Changing an antibody against a DUF4296 domain protein

The target, whose residues carry no prefix, is a DUF4296 domain-containing protein from Ignavibacteria: MKPVKKDSKIILCSLILLFFSLSCNKNKLSEDVAVKVYVEKIVVEEKYATQPDSIVFYKSKIFSKYNTSEEALKLFMYDLGFKSEFWNNFFKKADEYLIQLKKDRVID

The starting antibody Fv, numbered sequentially along its heavy (H:) and light (L:) chains: VH: EVHLVESGGALVKPGGSLKLSCAASGFSIRLYHMSWVRQTPDKRLEWVATIIAGVDLTYYPDSVKGQFTISRDNAKNTLYLQMSSLKSEDTAMYYCSILIYGYLYYWGQGTSVTVSS VL: DVLMTQTPLSLPVSLGDQASISCKSSQSLVASDGTNLLEWYLQKPGQSPKLLVYKASNRFSGVPDRFSGSGSGTDFTLKISRVEAEDLGTYYCFQSYNIPRAFGGGTKLEIK

Backbone model:
């Protein structure tokens, strides 16, 4: 019989490999998606600042829409780093997207 | 008008703890990255913490990592710096600042922390 | 860590003089798009620091054109073509290229 310990080692190795795969290029957020997720998340948090349940609900819809998670966004932004060159490019794109959302009357 | 007011600086014994506040007005801190910068008595400036808007990621230099914790309360529009295990070399004027495009754009007037027996 | 070295530490001048402040970094501050991630801040007596120059050579809004930033890579200069009383204080360079962010040691501009 296969011991539970062997299955636990296989599951643990799979989880470790999945974690490293999430750190790899194929499982990372693209910059363009990360910009949209970041901006839309902040817009929801500002709009519903006094309604915590609404924040949770609409954030989950954003993450489902882009097939991602808050953890993946944090990892992307951590890897983006505190280097101004990558920082400036990301937040320049974020500002442009926010302006586009206002122009399209998606937000105020 | 954008306005930043630091408070909570005090005389503290070595090993003590202190929590600094930075009250912001004229803008929502939720939308901006913010930093703490300290100025030691010899007038040197040292960056000590940054918090990232929207995701609350934090960055610290090794000199204060594990001792300082930057945080904020978006509902109160206030940034914090929790300091623990204070040493004489932590004696400084502490400024908060808003980052715009990565630059330390607006600075408060500072709050004074003295760590002495 | 990037080491930032400013010289001189003290710069006594007469009003109307030209002033020149050097900042050197232990590694290149050039980003992949060719920009230099180096800033200059001025702290006037009794005040908090204020941004003067970003990306090595761009004057911040409202900064007089007698201030001029130059340099690239590891060697940077701030020049003041004609020093005025309001220019007195301590000047700091700052690298925004890497963590940890770092200031130079400061240059105190003062009257002889």

All structures and effects on binding here are computed predictions, not measurements.

1. Is changing H:Ala53 to Leu and L:Tyr97 to Phe bad news for binding? Prediction: neither good nor bad. H:Leu53 keeps the backbone hydrogen bond to Tyr38 and adds packing against Tyr38 and Ile42, while L:Phe97 gains a backbone bond with Ser84. These additions bring no clear benefit, so the starting design remains the reference for comparison.

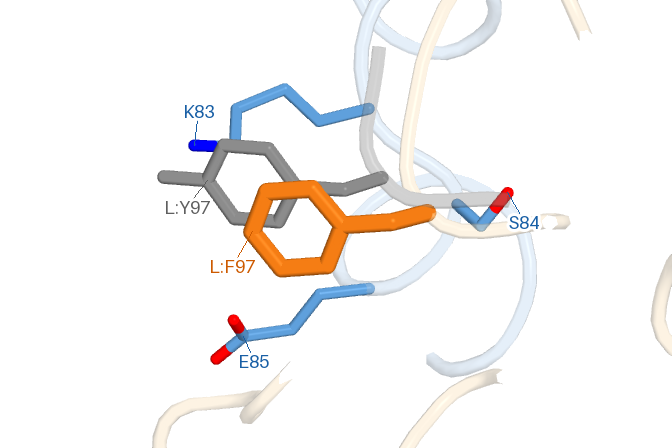
L:Tyr97 to Phe beside Lys83, Ser84 and Glu85, with the old side chain gray, the new one orange and target residues blue. Dashes in these pictures mark polar contacts in a single prediction; only those that persist from model to model count as bonds in the text.

2. Does changing H:Ser28 to Asp, H:Gly54 to His and L:Ser96 to Asp strengthen, weaken or preserve binding? Prediction: it weakens it. The original residues hydrogen-bond to Glu46, Lys41 and Ser84, respectively. The variant cannot be placed reliably, so repulsion between H:Asp28 and Glu46 is only a possible explanation. The reference stays.

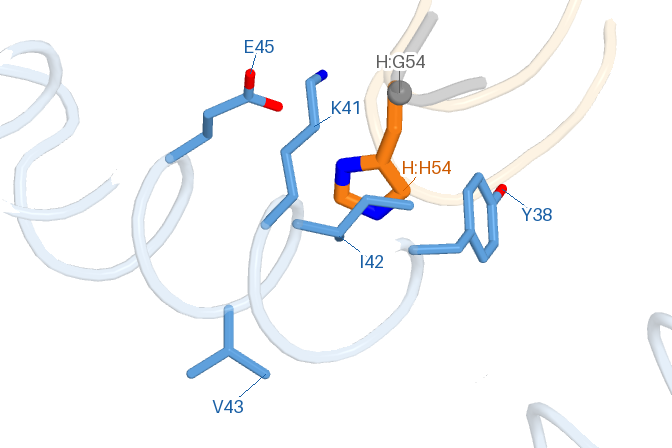
H:Gly54 to His, overlaid on the reference pose near Tyr38, Lys41, Ile42 and Glu45.

3. Would the antibody bind better or worse after changing H:Ile29 to Leu and L:Pro100 to Leu? Prediction: far better. Neither position holds a steady target contact, before or after. Elsewhere, H:Val55 gains packing with Tyr38, L:Leu37 with Asn88 and L:Ile99 with Trp87, although L:Ser96 loses its bond to Ser84. The benefit may come indirectly, through loop shape. This variant becomes the reference.

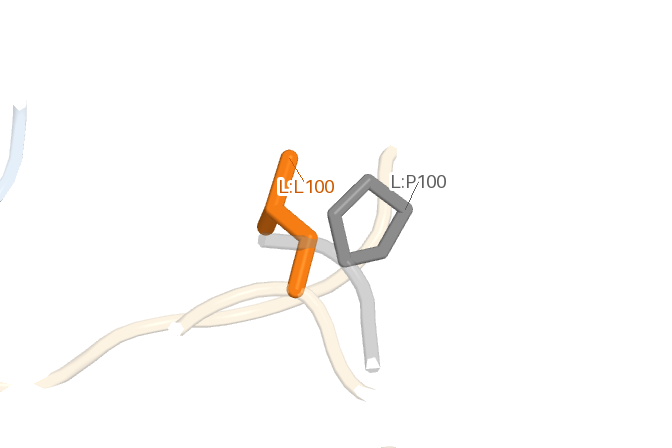
L:Pro100 to Leu, with the old binder overlaid on the new pose and no target residue close enough to draw.

4. What is the impact of changing H:Leu57 to Thr and H:Tyr101 to Phe? Prediction: strongly negative. In the reference, H:Leu57 rests against Met77 and Tyr78, while H:Tyr101 only grazes Asp95. The variant's pose is uncertain, but short, polar threonine plausibly covers that hydrophobic patch poorly. Both changes are dropped.

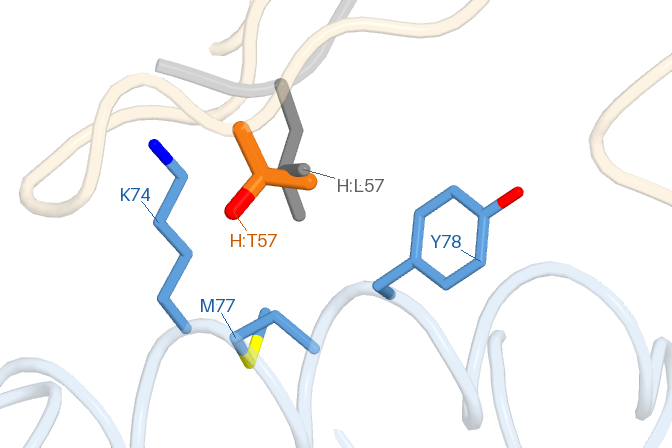
H:Leu57 to Thr near Lys74, Met77 and Tyr78.

5. Does changing H:Gly54 to Asp and H:Leu57 to Lys damage binding? Prediction: it does, badly. Again no dependable pose emerges. Charges replace a glycine whose backbone bonds to Lys41 and a leucine lying against Met77 and Tyr78, and burying either charge could be costly. The reference stands.

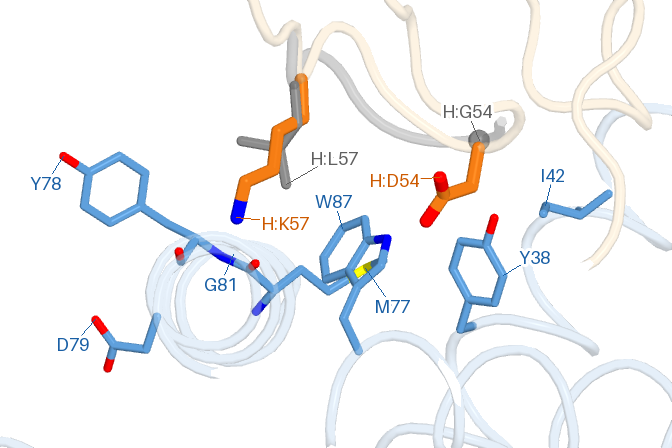
H:Gly54 to Asp and H:Leu57 to Lys, overlaid on the reference pose near Tyr38, Ile42, Met77 and Tyr78.

6. Is changing L:Asp33 to Glu and L:Ser96 to Ala bad news? Prediction: no, it is good news. L:Glu33 trades a salt bridge with Lys92 for a hydrogen bond to Asn88. Position L:96 gives up its backbone bond to Asn88 and now merely brushes Trp87. These exchanges do not readily explain the gain, but the variant is the new reference.

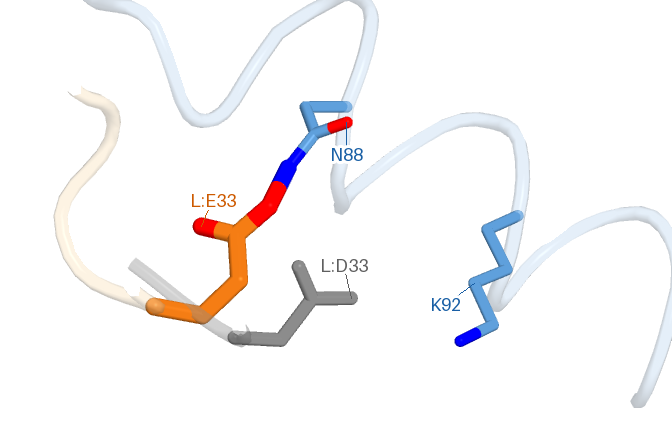
L:Asp33 to Glu near Asn88 and Lys92.

7. What is the best estimate for changing H:Ile52 to Leu, H:Ala53 to Leu and L:Ser32 to Val? Prediction: binding weakens greatly. The antibody shifts, and H:Leu52 keeps Trp87 but exchanges Phe86 for Met77. H:Leu53 loses the backbone bond to Tyr38, and H:Tyr59 its bonds to the backbone of Met77 and Tyr78. Position L:32 stays marginal. A poorer fit of the second heavy-chain loop may be responsible, and the reference is retained.

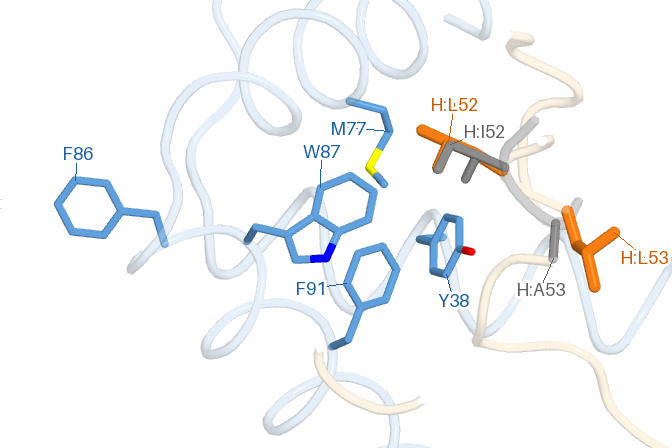
H:Ile52 to Leu and H:Ala53 to Leu among Tyr38, Met77, Phe86 and Trp87.

8. Is binding better or worse after changing H:Ala53 to Leu and H:Leu99 to Phe? Prediction: worse. As the pose moves, H:Leu53 loses the Tyr38 bond, which H:Gly54 picks up. H:Phe99 fails to keep leucine's contact with Trp87, perhaps because the rigid ring fits less easily. Neither change is kept.

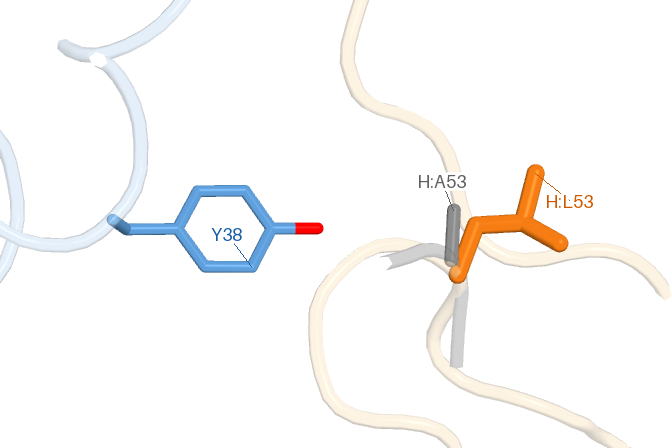
H:Ala53 to Leu beside Tyr38.

9. How would you describe the impact of changing H:His33 to Met and H:Ala53 to Phe? Prediction: positive. H:Met33 keeps Phe91 but releases Trp87, and H:Phe53 preserves the backbone bond to Tyr38. The pose shifts, bringing H:Tyr32 against Tyr38, Phe91 and Asp95. That aromatic packing may outweigh the lost salt bridge between H:Arg30 and Glu46. This variant takes over as the reference.

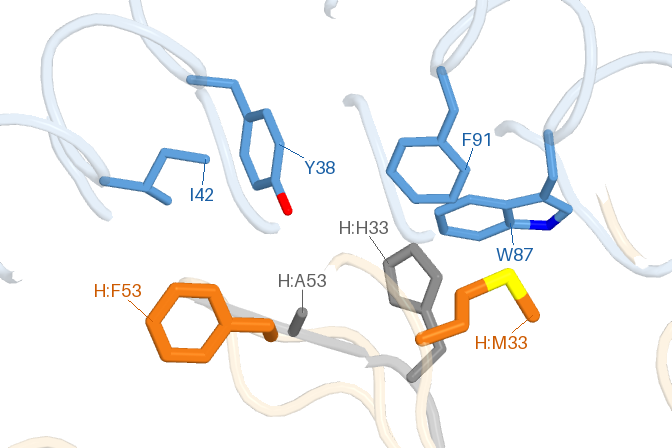
H:His33 to Met and H:Ala53 to Phe near Tyr38, Ile42, Trp87 and Phe91.

10. Does binding suffer from changing H:Phe53 to Leu, H:Leu57 to Phe and L:Ala96 to Gly? Prediction: it does, severely. H:Leu53 lacks the Tyr38 bond, H:Phe57 retains Lys74, Met77 and Tyr78 but loses Trp87, and L:Gly96 no longer bonds to Ser84. H:Tyr32 also leaves Tyr38, Phe91 and Asp95, suggesting that both chains sit less securely. The reference holds.

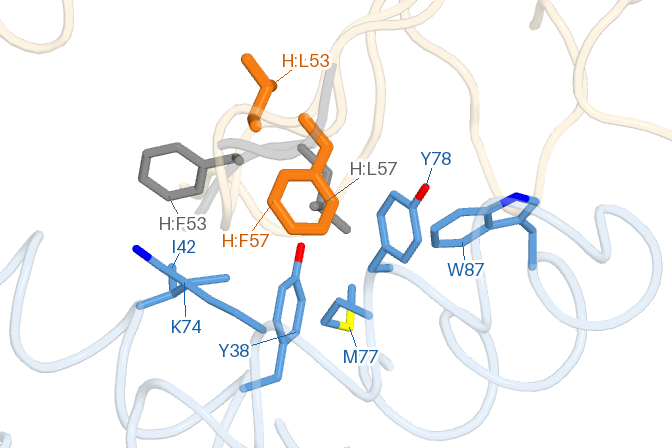
H:Leu57 to Phe and H:Phe53 to Leu near Tyr38, Met77, Tyr78 and Trp87.

11. Is changing H:Phe53 to Ala, H:Tyr101 to Ser and L:Asn98 to Asp bad news? Prediction: no, good news. Alanine keeps the Tyr38 bond, which needs only the backbone. H:Ser101 surrenders tyrosine's packing with Lys92 and Asp95 and its hydrogen bond to Asp95, while L:Asp98, like asparagine, only skims Phe82 and Ser84. The contacts leave the improvement unexplained. All three changes enter the reference.

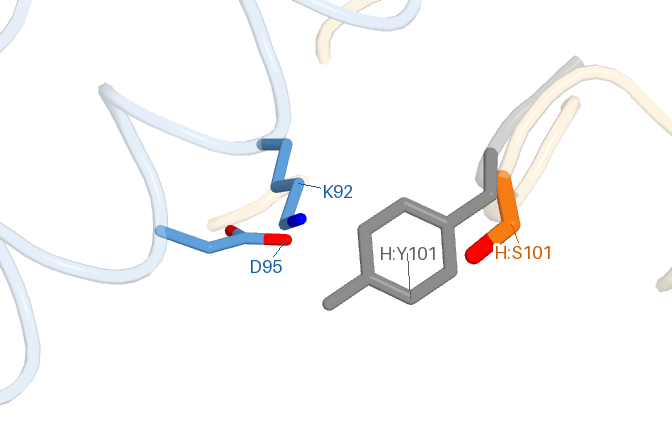
H:Tyr101 to Ser near Lys92 and Asp95.

12. Does changing H:Gly54 to Asp, H:Asp56 to Ser and L:Leu100 to Tyr strengthen, weaken or preserve binding? Prediction: it weakens it sharply. H:Asp54 loses the backbone bond to Lys41 and meets Ile42, with its negative charge near Glu45, a likely source of repulsion. H:Ser56 loses a faint Lys74 contact, while L:Tyr100 touches Phe82 as leucine does. H:Tyr32 also slips off Tyr38 and Phe91. The reference is unchanged.

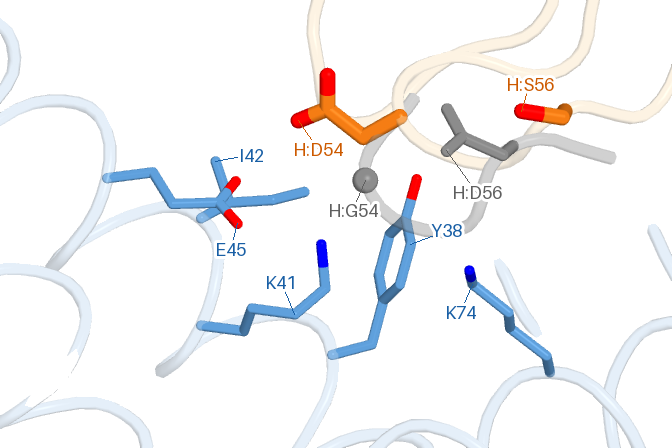
H:Gly54 to Asp and H:Asp56 to Ser near Lys41, Ile42, Glu45 and Lys74.

13. Would binding be better or worse after changing L:Tyr97 to Lys and L:Asp98 to Ala? Prediction: much worse. L:Lys97 keeps only part of the backbone bonding to Ser84, and position L:98 remains peripheral. L:Ile99 loses its own Ser84 bond and L:Leu100 leaves Phe82, so the whole loop seems to loosen. The variant is set aside.

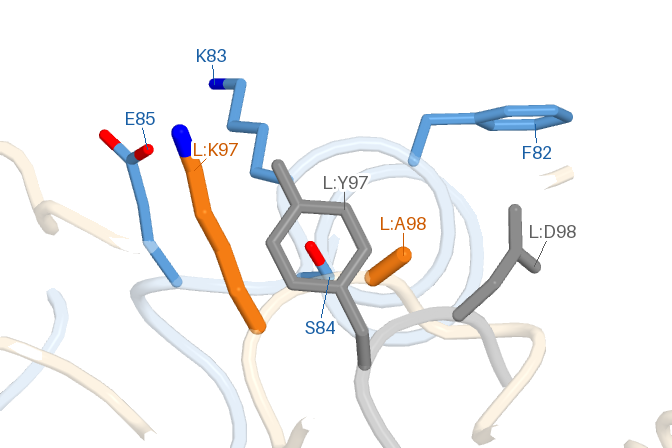
L:Tyr97 to Lys and L:Asp98 to Ala along Phe82, Lys83, Ser84 and Glu85.

14. What is the impact of changing H:Tyr32 to Trp and L:Ile99 to Asp? Prediction: strongly negative. H:Trp32 keeps the Asp95 hydrogen bond and extends its packing to Val39, Ile42 and Leu98. L:Asp99 still meets Phe82 but loses Trp87 and the backbone bond to Ser84. A charge beside those aromatic rings is the likelier problem, though neither change is tested alone. The reference stays.

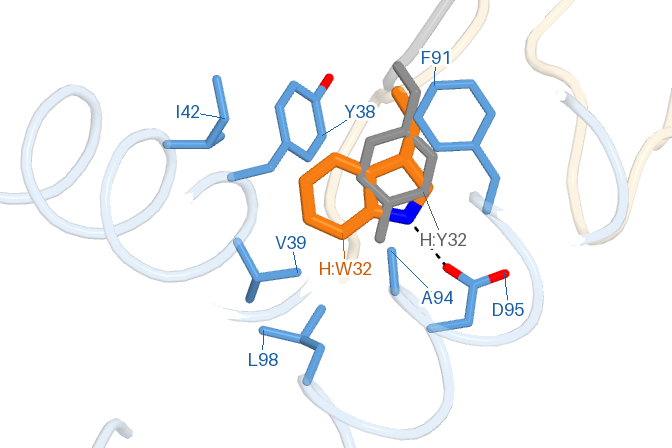
H:Tyr32 to Trp among Tyr38, Val39, Ile42, Phe91, Asp95 and Leu98.

15. Does changing H:Gly54 to His and H:Asp56 to Ser damage binding? Prediction: it does, heavily. H:His54 loses the Lys41 bond and only grazes Ile42 and Glu46, while H:Ser56 has no steady partner. The antibody moves, taking H:Tyr32 away from Ala94 and Asp95. Position H:54 may need glycine's small size or backbone freedom. Neither change is adopted.

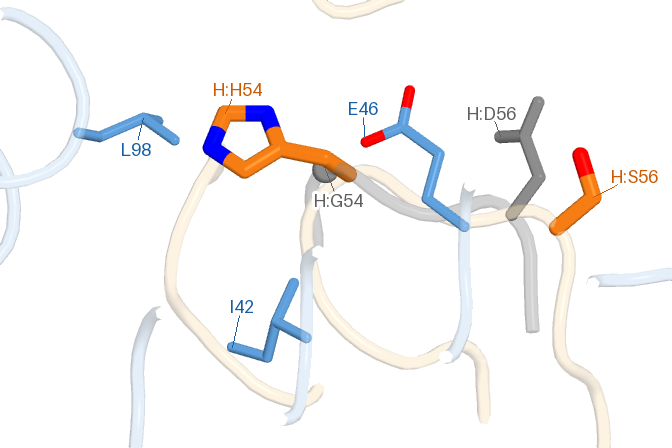
H:Gly54 to His and H:Asp56 to Ser near Ile42, Glu46 and Leu98, with the old binder overlaid on the new pose.

16. Is changing H:Tyr32 to Ile and L:Ser32 to His bad news? Prediction: yes, very bad news. H:Ile32 keeps none of tyrosine's contacts with Tyr38, Phe91, Ala94 and Asp95, probably because it lacks the ring's reach and the hydroxyl. L:His32 retains the backbone bond to Glu85 but loses serine's side-chain bond. The reference stands.

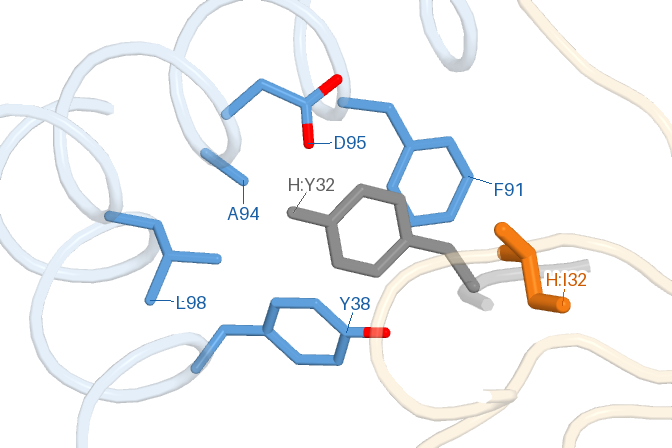
H:Tyr32 to Ile near Tyr38, Phe91, Ala94 and Asp95.

The best design is variant 11, which also inherits from variants 3, 6 and 9. It is predicted to bind far better than the start, with a confidently modelled interface: VH: EVHLVESGGALVKPGGSLKLSCAASGFSLRLYMMSWVRQTPDKRLEWVATIIAGVDLTYYPDSVKGQFTISRDNAKNTLYLQMSSLKSEDTAMYYCSILISGYLYYWGQGTSVTVSS VL: DVLMTQTPLSLPVSLGDQASISCKSSQSLVASEGTNLLEWYLQKPGQSPKLLVYKASNRFSGVPDRFSGSGSGTDFTLKISRVEAEDLGTYYCFQAYDILRAFGGGTKLEIK

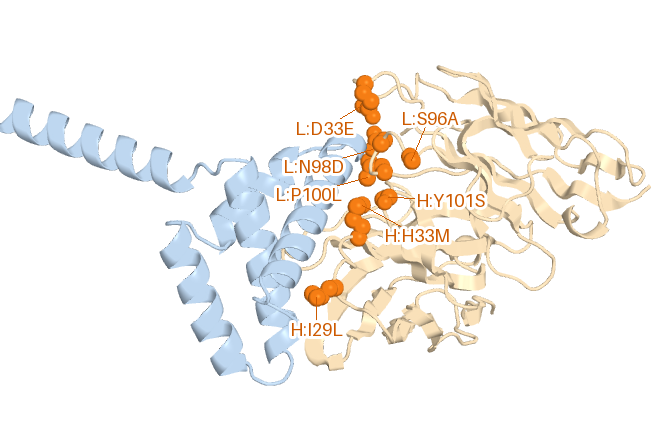
The final complex, with the target pale blue, the binder pale orange and side chains that differ from the start as orange spheres.

What does this target want? Every variant combines changes, so single-residue lessons are inferences. On the heavy chain, the predictions favor tyrosine at H:32, lying against Tyr38 and Phe91 and bonding to Asp95, which also pairs with H:Arg30. They favor hydrophobic side chains at H:Leu29 against Ile42 and Leu98, H:Met33 against Phe91, H:Ile52 against Trp87, and H:Val55 and H:Leu57 around Met77. H:Ala53 and H:Gly54 supply backbone bonds to Tyr38 and Lys41.

On the light chain, the predictions favor backbone bonds from L:Ala96, L:Tyr97 and L:Ile99 to Ser84, hydrophobic L:Ile99 and L:Leu100 against Phe82, and a small hydrogen-bonding serine at L:32 for Glu85. They argue against replacing H:Gly54, putting polar or charged residues at H:57 or L:99, and removing the ring at H:32 or L:97. Extra local packing is no guarantee of better predicted binding, especially when it comes with lost backbone bonds elsewhere.